# Reshaping a nanobody against a RelE/StbE toxin

Our target is a bacterial type II mRNA interferase toxin of the RelE/StbE family: MVLYKTPSFIRAAKQLIKKNPYISNDFKNTLEKLAEDPFDAQLKTHKLKGRLFGSYACSVNYEIRIIFQLIKDDDKREKIILFEGIGTHDNVY

Our starting nanobody is: QVQLVESGGGLVQAGGSLRLSCAASGSTSDIDFMGWYRQAPGKQRELVAAIIDPTRYLYADSVKGRFTLSRDNAKNTVYLQMNSLKPEDTAVYYCNVGQFGRYWGQGTQVTVSS

The predicted pose of the binder on its target:
């Protein structure tokens, strides 16, 4: 999987880690698992409904979620994880 | 906070053209993802075209060569030029703008009659 981090996602992640340094290892581990298999059981990945239909959420820890889309780029024969958001459950849904 | 205004949908005969627009306003600094999705009755929402960074444009295979995505950075507006339209392109088209908190438009109906 290719991880595509938008500038807005990078900024949000940096701010979140600055305020919550204790999640840094969990965040790194989550990105590594996503790159191997976005449906790894430990990620608790699930499809979103409503206005976020077509996107997925996974868990960094019990509180923090990452929102992303799965995209195929057939021209480059790549599967892309496009990161859309990160934050607490209430802040991303 | 970002507000999106979608326009350009409608009814068109097969072979015709439409141009969709999505203008973003509000807290629009650093908008880096802009794209279009569509959802036909009974189908999942699918990506149609997106700008994921200044050098990378993605198109669904079903629209390559017919649809062209462009961006006017000064107006924070993305355009989808849809040519050689087919009945299979009939769907609600949604603008999607990447930012913290992900923003979606209300959708605009595109109907292509045979």
């Amino acid at each position: 999987m290719v991880l595509y981090k938008t500038p807005s996602f990078i900024r949000a992640a940096k701010q979140l880690i600055k305020k919550n340094p204790y999640i840094s290892n969990d965040f790194k581990n989550t990105l590594e698992k996503l790159a191997e298999d976005p449906f790894d059981a430990q990620l608790k990945t699930h499809k979103l409904k409503g206005r976020l239909f077509g996107s997925y959420a996974c868990s960094v820890n019990y509180e923090i979620r990452i929102i992303f889309q799965l995209i195929k780029d057939d021209d480059k024969r790549e599967k892309i994880i496009l990161f859309e958001g990160i934050g607490t459950h209430d802040n991303v849904y | 906070q970002v507000q999106l205004v979608e326009s350009g949908g409608g009814l068109v005969q097969a072979g015709g053209s439409l141009r969709l627009s999505c203008a973003a306003s509000g807290s629009t600094s650093d908008i880096d993802f802009m794209g279009w999705y569509r959802q036909a009755p009974g189908k999942q929402r699918e990506l149609v075209a997106a700008i994921i960074d200044p050098t990378r444009y993605l198109y669904a295979d079903s629209v390559k060569g017919r649809f062209t995505l462009s961006r006017d950075n000064a107006k924070n507006t993305v355009y989808l030029q849809m040519n050689s339209l087919k009945p299979e392109d009939t769907a609600v088209y949604y603008c999607n703008v990447g930012q913290f908190g992900r923003y979606w438009g209300q959708g605009t109906q595109v109907t292509v009659s045979s």

The site is mostly a surface of target strands. It offers greasy side chains at Ile71, Ile80 and Leu82, an aromatic Tyr4, and polar groups at Ser55, Gln69 and Glu84. Around it lie Thr6 to Ser8, the loop from Arg51 to Phe53, and an acidic stretch from Asp73 to Asp75.

Every structure and outcome we will see comes from prediction, and nobody has measured binding. Numbering is sequential along each chain, without an antibody scheme, and all replacements are in the nanobody.

## Variant 1

We begin with p.Asp32Glu in CDR1 and p.Leu58Ile in CDR2. Computed binding goes up.

Asp32 already hydrogen-bonds to the backbone of target Ser8. Glutamate, one carbon longer, keeps that bond and adds others to Thr6 and Ser8. Ile58 retains leucine's contact with target Asp73 and also reaches Ile71. Either gain could matter, and we keep both replacements.

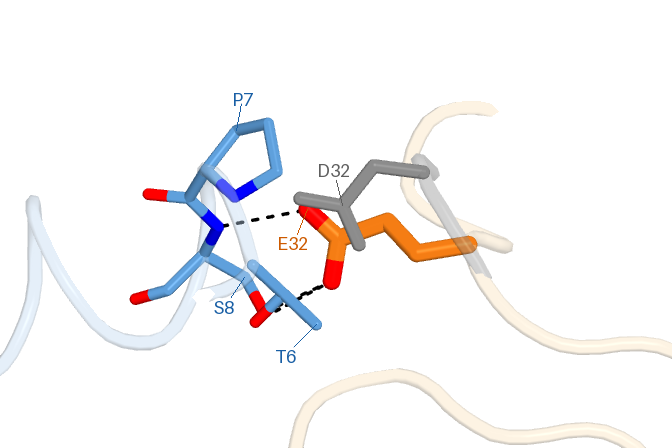
Here is p.Asp32Glu beside target Thr6, Pro7 and Ser8, with the old side chain gray, the new one orange and target residues blue. Throughout, dashed lines are the polar contacts of just the one model drawn; the text goes by what most predictions agree on, which may be fewer bonds.

## Variant 2

Next come p.Ile58Trp and, in CDR3, p.Gly101Pro. Computed binding stays about level.

Tryptophan covers target Ile71 and Asp73 as isoleucine does, adding a hydrogen bond to the Lys72 backbone. Position 101 only grazes the target either way. Elsewhere, the nanobody's Asp53 loses its bond to target Tyr4, so gains and losses may cancel. We keep neither replacement.

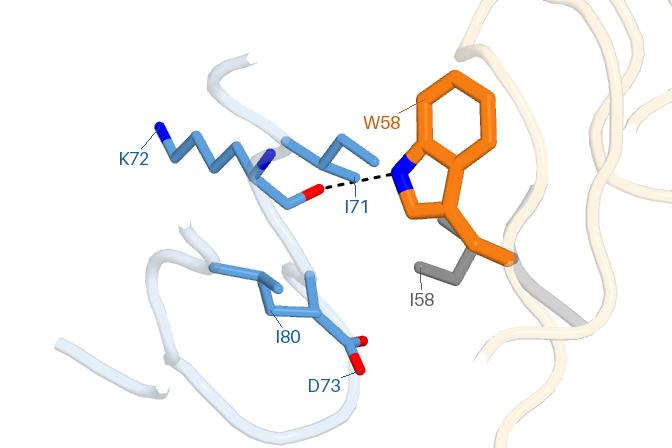
We see p.Ile58Trp near target Ile71, Lys72 and Asp73.

## Variant 3

Now take p.Asp53Gly, p.Gly98Leu and p.Arg102Lys. The trio is predicted to boost binding.

Lys102 preserves arginine's salt bridge to target Glu84 and hydrogen-bonds to Ser55 instead of Gln69 and the Phe53 backbone. Leu98 rests against target Glu84, where glycine offers no lasting contact. These changes may outweigh Gly53 giving up the bond to target Tyr4. This becomes the best design so far.

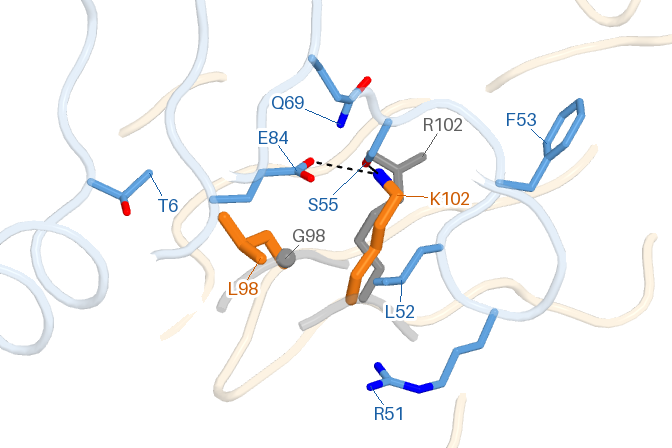
Target Leu52, Ser55 and Glu84 accompany p.Arg102Lys and p.Gly98Leu.

## Variant 4

With p.Pro54Phe, p.Leu98Tyr and p.Lys102Asn, computed binding goes down sharply.

The model cannot place this nanobody reliably, so we have no new contacts to read. Asparagine lacks the charge for a salt bridge to target Glu84, but two larger rings arrive with it. We discard all three.

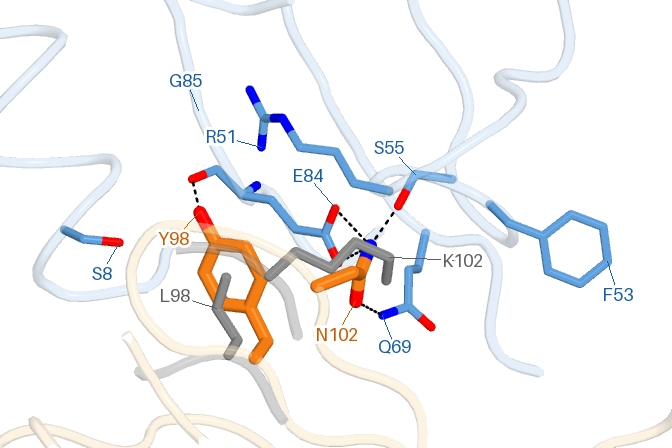
This view shows p.Lys102Asn and p.Leu98Tyr with target Ser55, Gln69 and Glu84.

## Variant 5

What about p.Pro54Phe and p.Lys102Asn alone? They too are predicted to diminish binding greatly.

So a large drop does not require Tyr98. Asn102 still hydrogen-bonds to target Ser55, but loses Leu52 and the Glu84 salt bridge. Phe54 finds no stable partner, where proline brushes target Tyr4. The missing charge is a plausible cause, though not an isolated one, and we drop the pair.

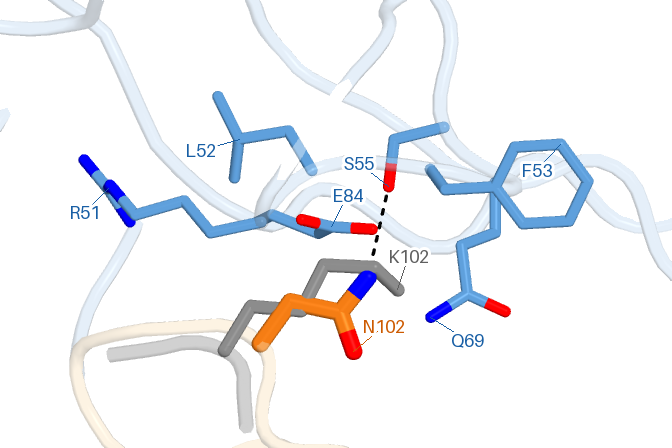
Here p.Lys102Asn appears among target Leu52, Ser55 and Glu84.

## Variant 6

This variant combines p.Phe33Lys, p.Gly53Arg and p.Leu98Lys. Computed binding goes far down.

No dependable binding arrangement emerges. In the best design so far, Phe33 of CDR1 lies against target Ile71 and Leu82, and a charge probably suits that greasy patch poorly. With three positive charges added together, we cannot single one out. None is kept.

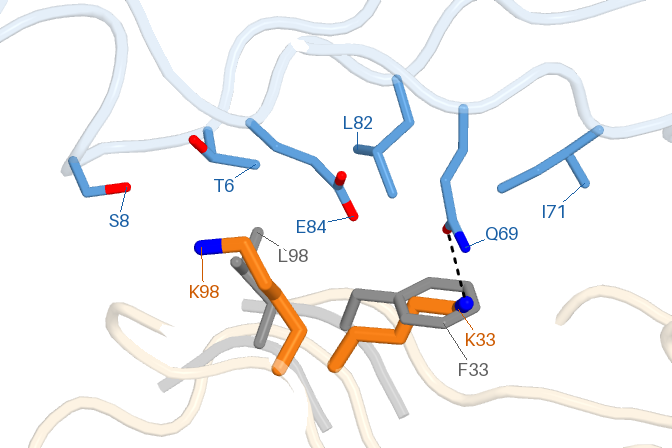
We see p.Phe33Lys and p.Leu98Lys with target Ile71, Leu82 and Glu84.

## Variant 7

Two CDR2 replacements, p.Ile52Val and p.Ile58Leu, are together predicted to diminish binding.

Valine, one carbon smaller, still meets target Tyr4 but no longer reaches Ile71. Leu58 touches the same target residues as isoleucine, while the nanobody's Asp61 slips away from target Asp74. Thinner hydrophobic coverage may explain the result. Both isoleucines stay.

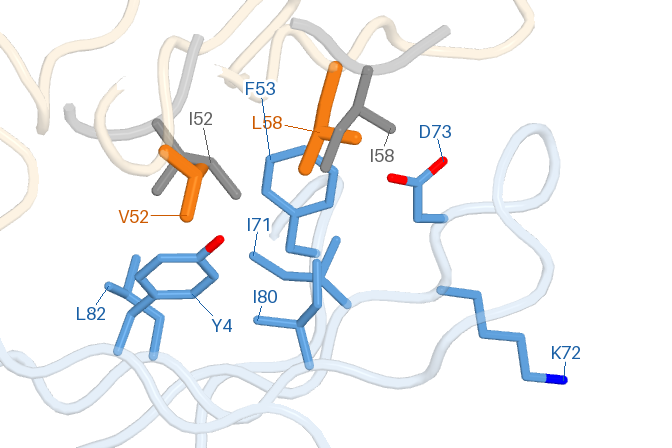
Target Tyr4, Ile71 and Asp73 are drawn with p.Ile58Leu and p.Ile52Val.

## Variant 8

For p.Phe33Trp, p.Arg56Pro and p.Leu98Ile, computed binding goes down steeply.

The placement is too uncertain to interpret. We do know that Arg56 in CDR2 forms salt bridges with target Asp73 and Glu78. Proline cannot supply those and also restricts the backbone, though the other replacements may contribute. We set this variant aside.

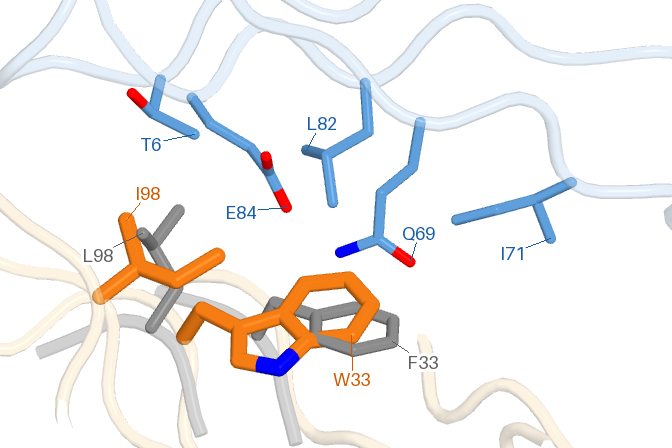
This close-up shows p.Phe33Trp and p.Leu98Ile near target Ile71, Leu82 and Glu84.

## Variant 9

Consider p.Gly53Glu, p.Leu98Ile and p.Lys102Leu. Computed binding goes down.

Glu53 leans on target Tyr4, and Ile98 adds contacts with Thr6 and Leu82. Leu102 touches target Leu52 and Glu84, but can form neither lysine's salt bridge nor its bond to Ser55. Extra packing apparently fails to repay those polar losses, and nothing carries forward.

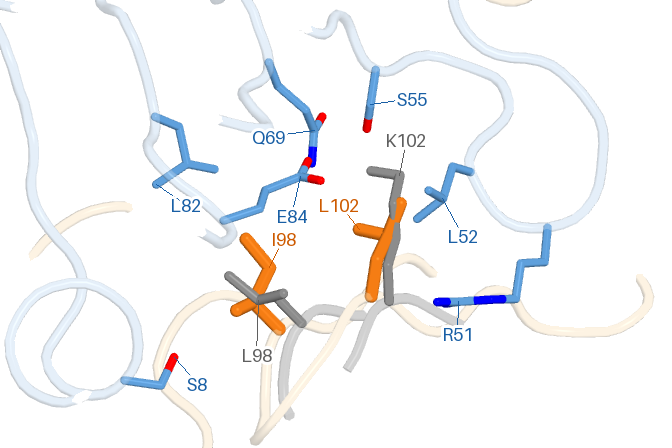
Here are p.Lys102Leu and p.Leu98Ile with target Leu52, Leu82 and Glu84.

## Variant 10

The set p.Phe33Thr, p.Arg56Trp and p.Leu98Lys is predicted to diminish binding severely.

The model settles on no trustworthy complex. This variant removes both the ring over target Ile71 and Leu82 and the charge facing Asp73 and Glu78. Either loss could be costly, and we keep none of the set.

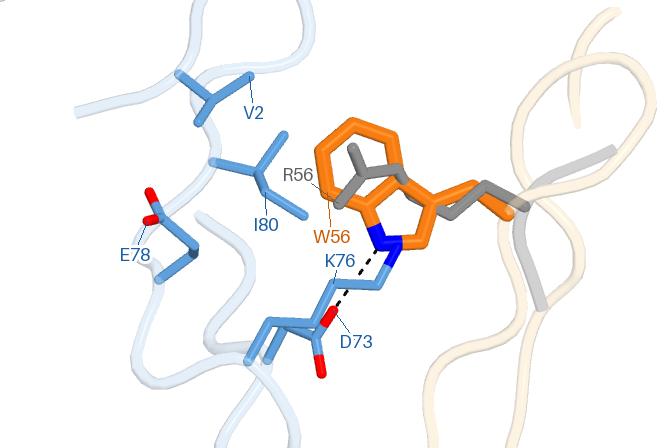
We see p.Arg56Trp beside target Asp73, Glu78 and Ile80.

## Variant 11

We turn to p.Phe33Gln, p.Gly53Met and p.Asn96Arg. Computed binding goes down by a wide margin.

Again the docking is unreliable. Glutamine is a polar substitute for the ring facing target Ile71 and Leu82, while methionine and arginine add bulk where small residues only skim Tyr4 and Gln69. These are possible causes only. The best design so far stands.

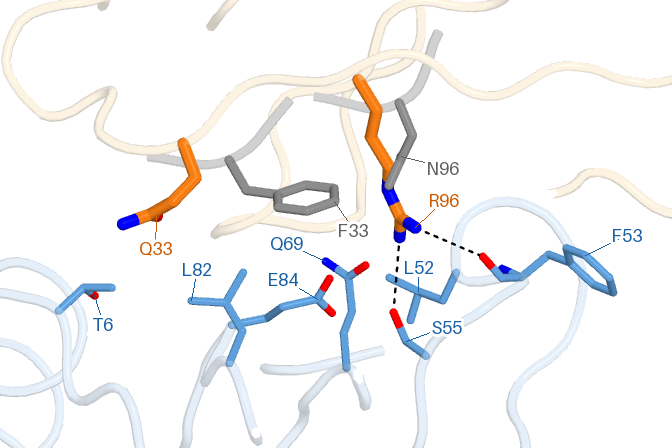
Target Gln69, Leu82 and Glu84 appear with p.Phe33Gln and p.Asn96Arg.

## Variant 12

Now we make p.Pro54Asp, p.Gln99Ile and p.Phe100Gly. Computed binding goes up.

None of the new side chains holds a lasting contact with the target, and of the old ones only proline brushes Tyr4. The nanobody's Asn96 does gain a hydrogen bond to target Gln69. Perhaps the loops settle differently, but the contacts explain little. All three join the best design so far.

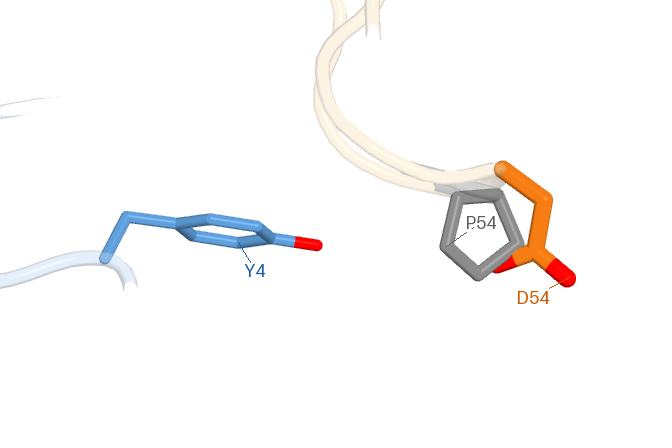
This view shows p.Pro54Asp and target Tyr4.

## Variant 13

Together, p.Glu32Tyr, p.Leu98Ile and p.Lys102Ser are predicted to diminish binding substantially.

Tyr32 spreads over target Tyr4, Thr6, Pro7 and Leu82, but loses glutamate's hydrogen bonds to Ser8. Ile98 adds target Leu82. Ser102 merely touches target Glu84, without the salt bridge or the Ser55 bond. Trading polar anchors for packing again seems unfavorable, so we drop these replacements.

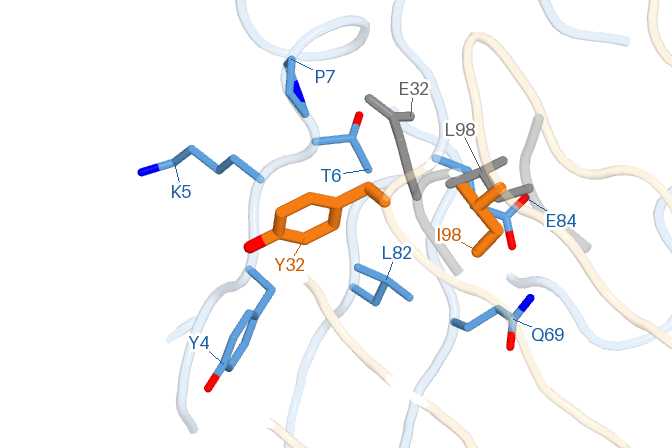
Here p.Glu32Tyr and p.Leu98Ile are shown with target Tyr4, Thr6 and Leu82.

## Variant 14

Pair p.Ile58Lys with p.Lys102Thr, and computed binding goes down a long way.

Lys58 hydrogen-bonds to the target's Lys72 backbone but abandons Ile71. Thr102 exchanges the salt bridge with target Glu84 for a hydrogen bond, and loses Leu52 and Ser55. Both a hydrophobic contact and a charge pair disappear, which may explain the drop. Neither replacement stays.

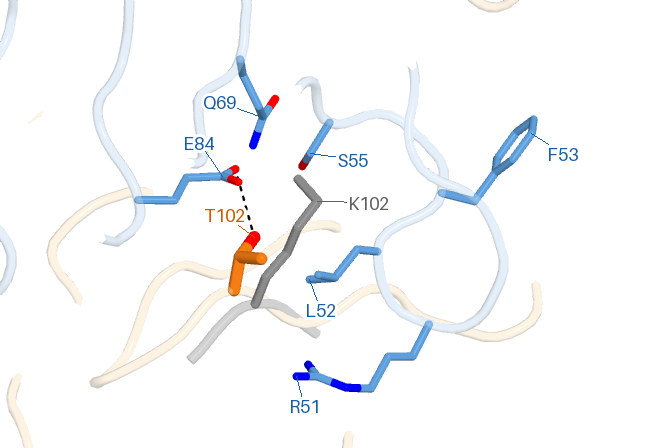
We see p.Lys102Thr near target Leu52, Ser55 and Glu84.

## Variant 15

Here we have p.Ile52Phe, p.Ile58Tyr and p.Lys102Ser. This combination is predicted to diminish binding.

Phe52 adds target Ile71 to its contacts with Tyr4 and Ile80, just as Tyr58 loses Ile71. Ser102 hydrogen-bonds to target Glu84, but this short, neutral side chain probably cannot match lysine's charge and reach. We stay with the best design so far.

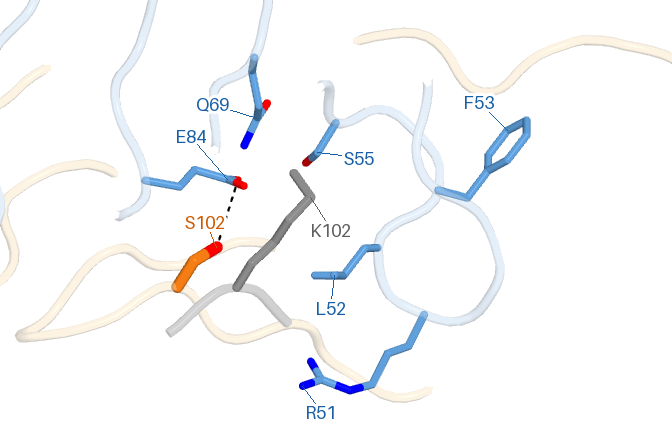
Target Leu52, Ser55 and Glu84 surround p.Lys102Ser.

## Variant 16

After p.Phe33Tyr, p.Gly53Thr and p.Lys102Gln, computed binding goes down.

Tyr33 preserves the packing against target Ile71 and Leu82, and Thr53 meets Tyr4. Gln102 hydrogen-bonds to target Ser55, Gln69 and the Phe53 backbone, yet lets go of Leu52 and Glu84. Even several hydrogen bonds may not replace that salt bridge. We leave this variant behind.

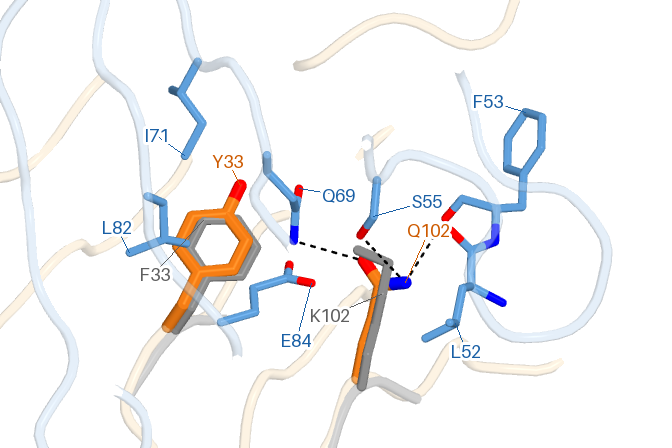
This close-up shows p.Lys102Gln and p.Phe33Tyr with target Ser55, Gln69 and Ile71.

## Variant 17

Take p.Phe33Trp with p.Asn96Pro. The prediction is that they greatly diminish binding.

Trp33 retains target Ile71 and Leu82 and extends to Gln69. Pro96 loses asparagine's bond to that glutamine, and the nanobody's framework Trp104 shifts its hydrogen bond from the target's Phe53 backbone to that of Arg51. The larger ring or the rigid proline may unsettle the fit. Neither is retained.

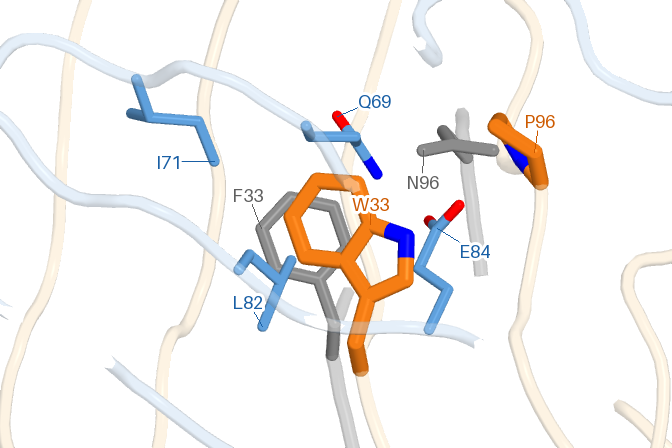
Here are p.Phe33Trp and p.Asn96Pro with target Gln69, Ile71 and Leu82.

## Variant 18

With p.Tyr59His and p.Lys102Tyr, computed binding goes down.

His59 just grazes target Asp74, where tyrosine has no stable contact. Tyr102 lies against target Leu52 and Glu84 but lacks the salt bridge and the Ser55 bond. The nanobody's Asp61 also approaches target Asp75, bringing like charges together. Both effects could contribute, and we discard the pair.

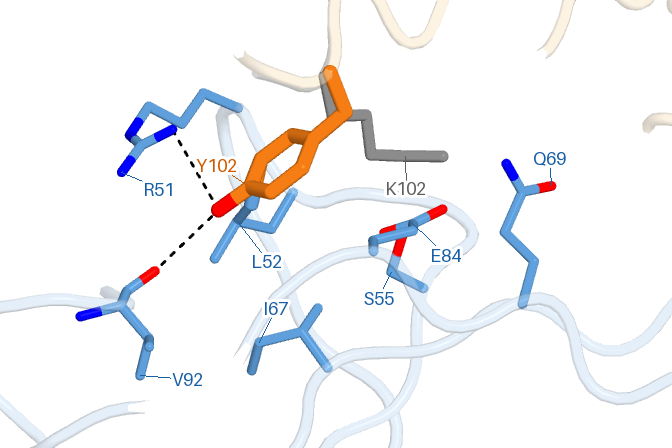
We see p.Lys102Tyr among target Leu52, Ser55 and Glu84.

## What this target wants

The best design overall is variant 12, which also carries the replacements from variants 1 and 3. Its computed binding is far above the starting design's, and its interface is confidently modelled.

Its sequence is: QVQLVESGGGLVQAGGSLRLSCAASGSTSDIEFMGWYRQAPGKQRELVAAIIGDTRYIYADSVKGRFTLSRDNAKNTVYLQMNSLKPEDTAVYYCNVLIGGKYWGQGTQVTVSS

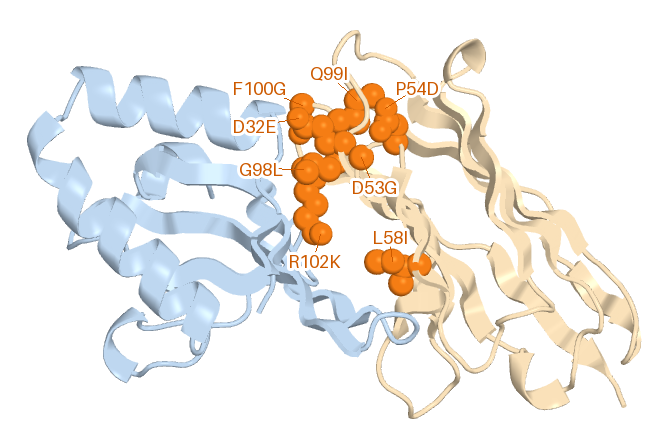
The whole final complex shows the target in pale blue, the nanobody in pale orange, and side chains that differ from the start as orange spheres.

The predictions favor a hydrophobic center ringed by polar anchors. In the center, the nanobody's Phe33 covers target Ile71 and Leu82, Ile52 meets Tyr4 and Ile80, and Ile58 meets Ile71, although tryptophan also appears tolerable at 58. Leu98 adds packing against target Glu84.

Around this center, they favor a long positive side chain at nanobody position 102, with lysine pairing with target Glu84 and bonding to Ser55. Arg56 answers target Asp73 and Glu78, Glu32 bonds to target Ser8, and Asn96 to target Gln69. The framework helps too: Lys64 pairs with target Asp75, Tyr37 bonds to target Gln69, and Arg45 and Trp104 rest against target Phe53. Nanobody positions 54, 99 and 100 need no direct contact.

The predictions disfavor neutralizing nanobody position 102, replacing Phe33, especially with a polar or charged residue, and giving up polar anchors for more packing. Because replacements always come in groups here, these are patterns across variants, and no single residue's share is established.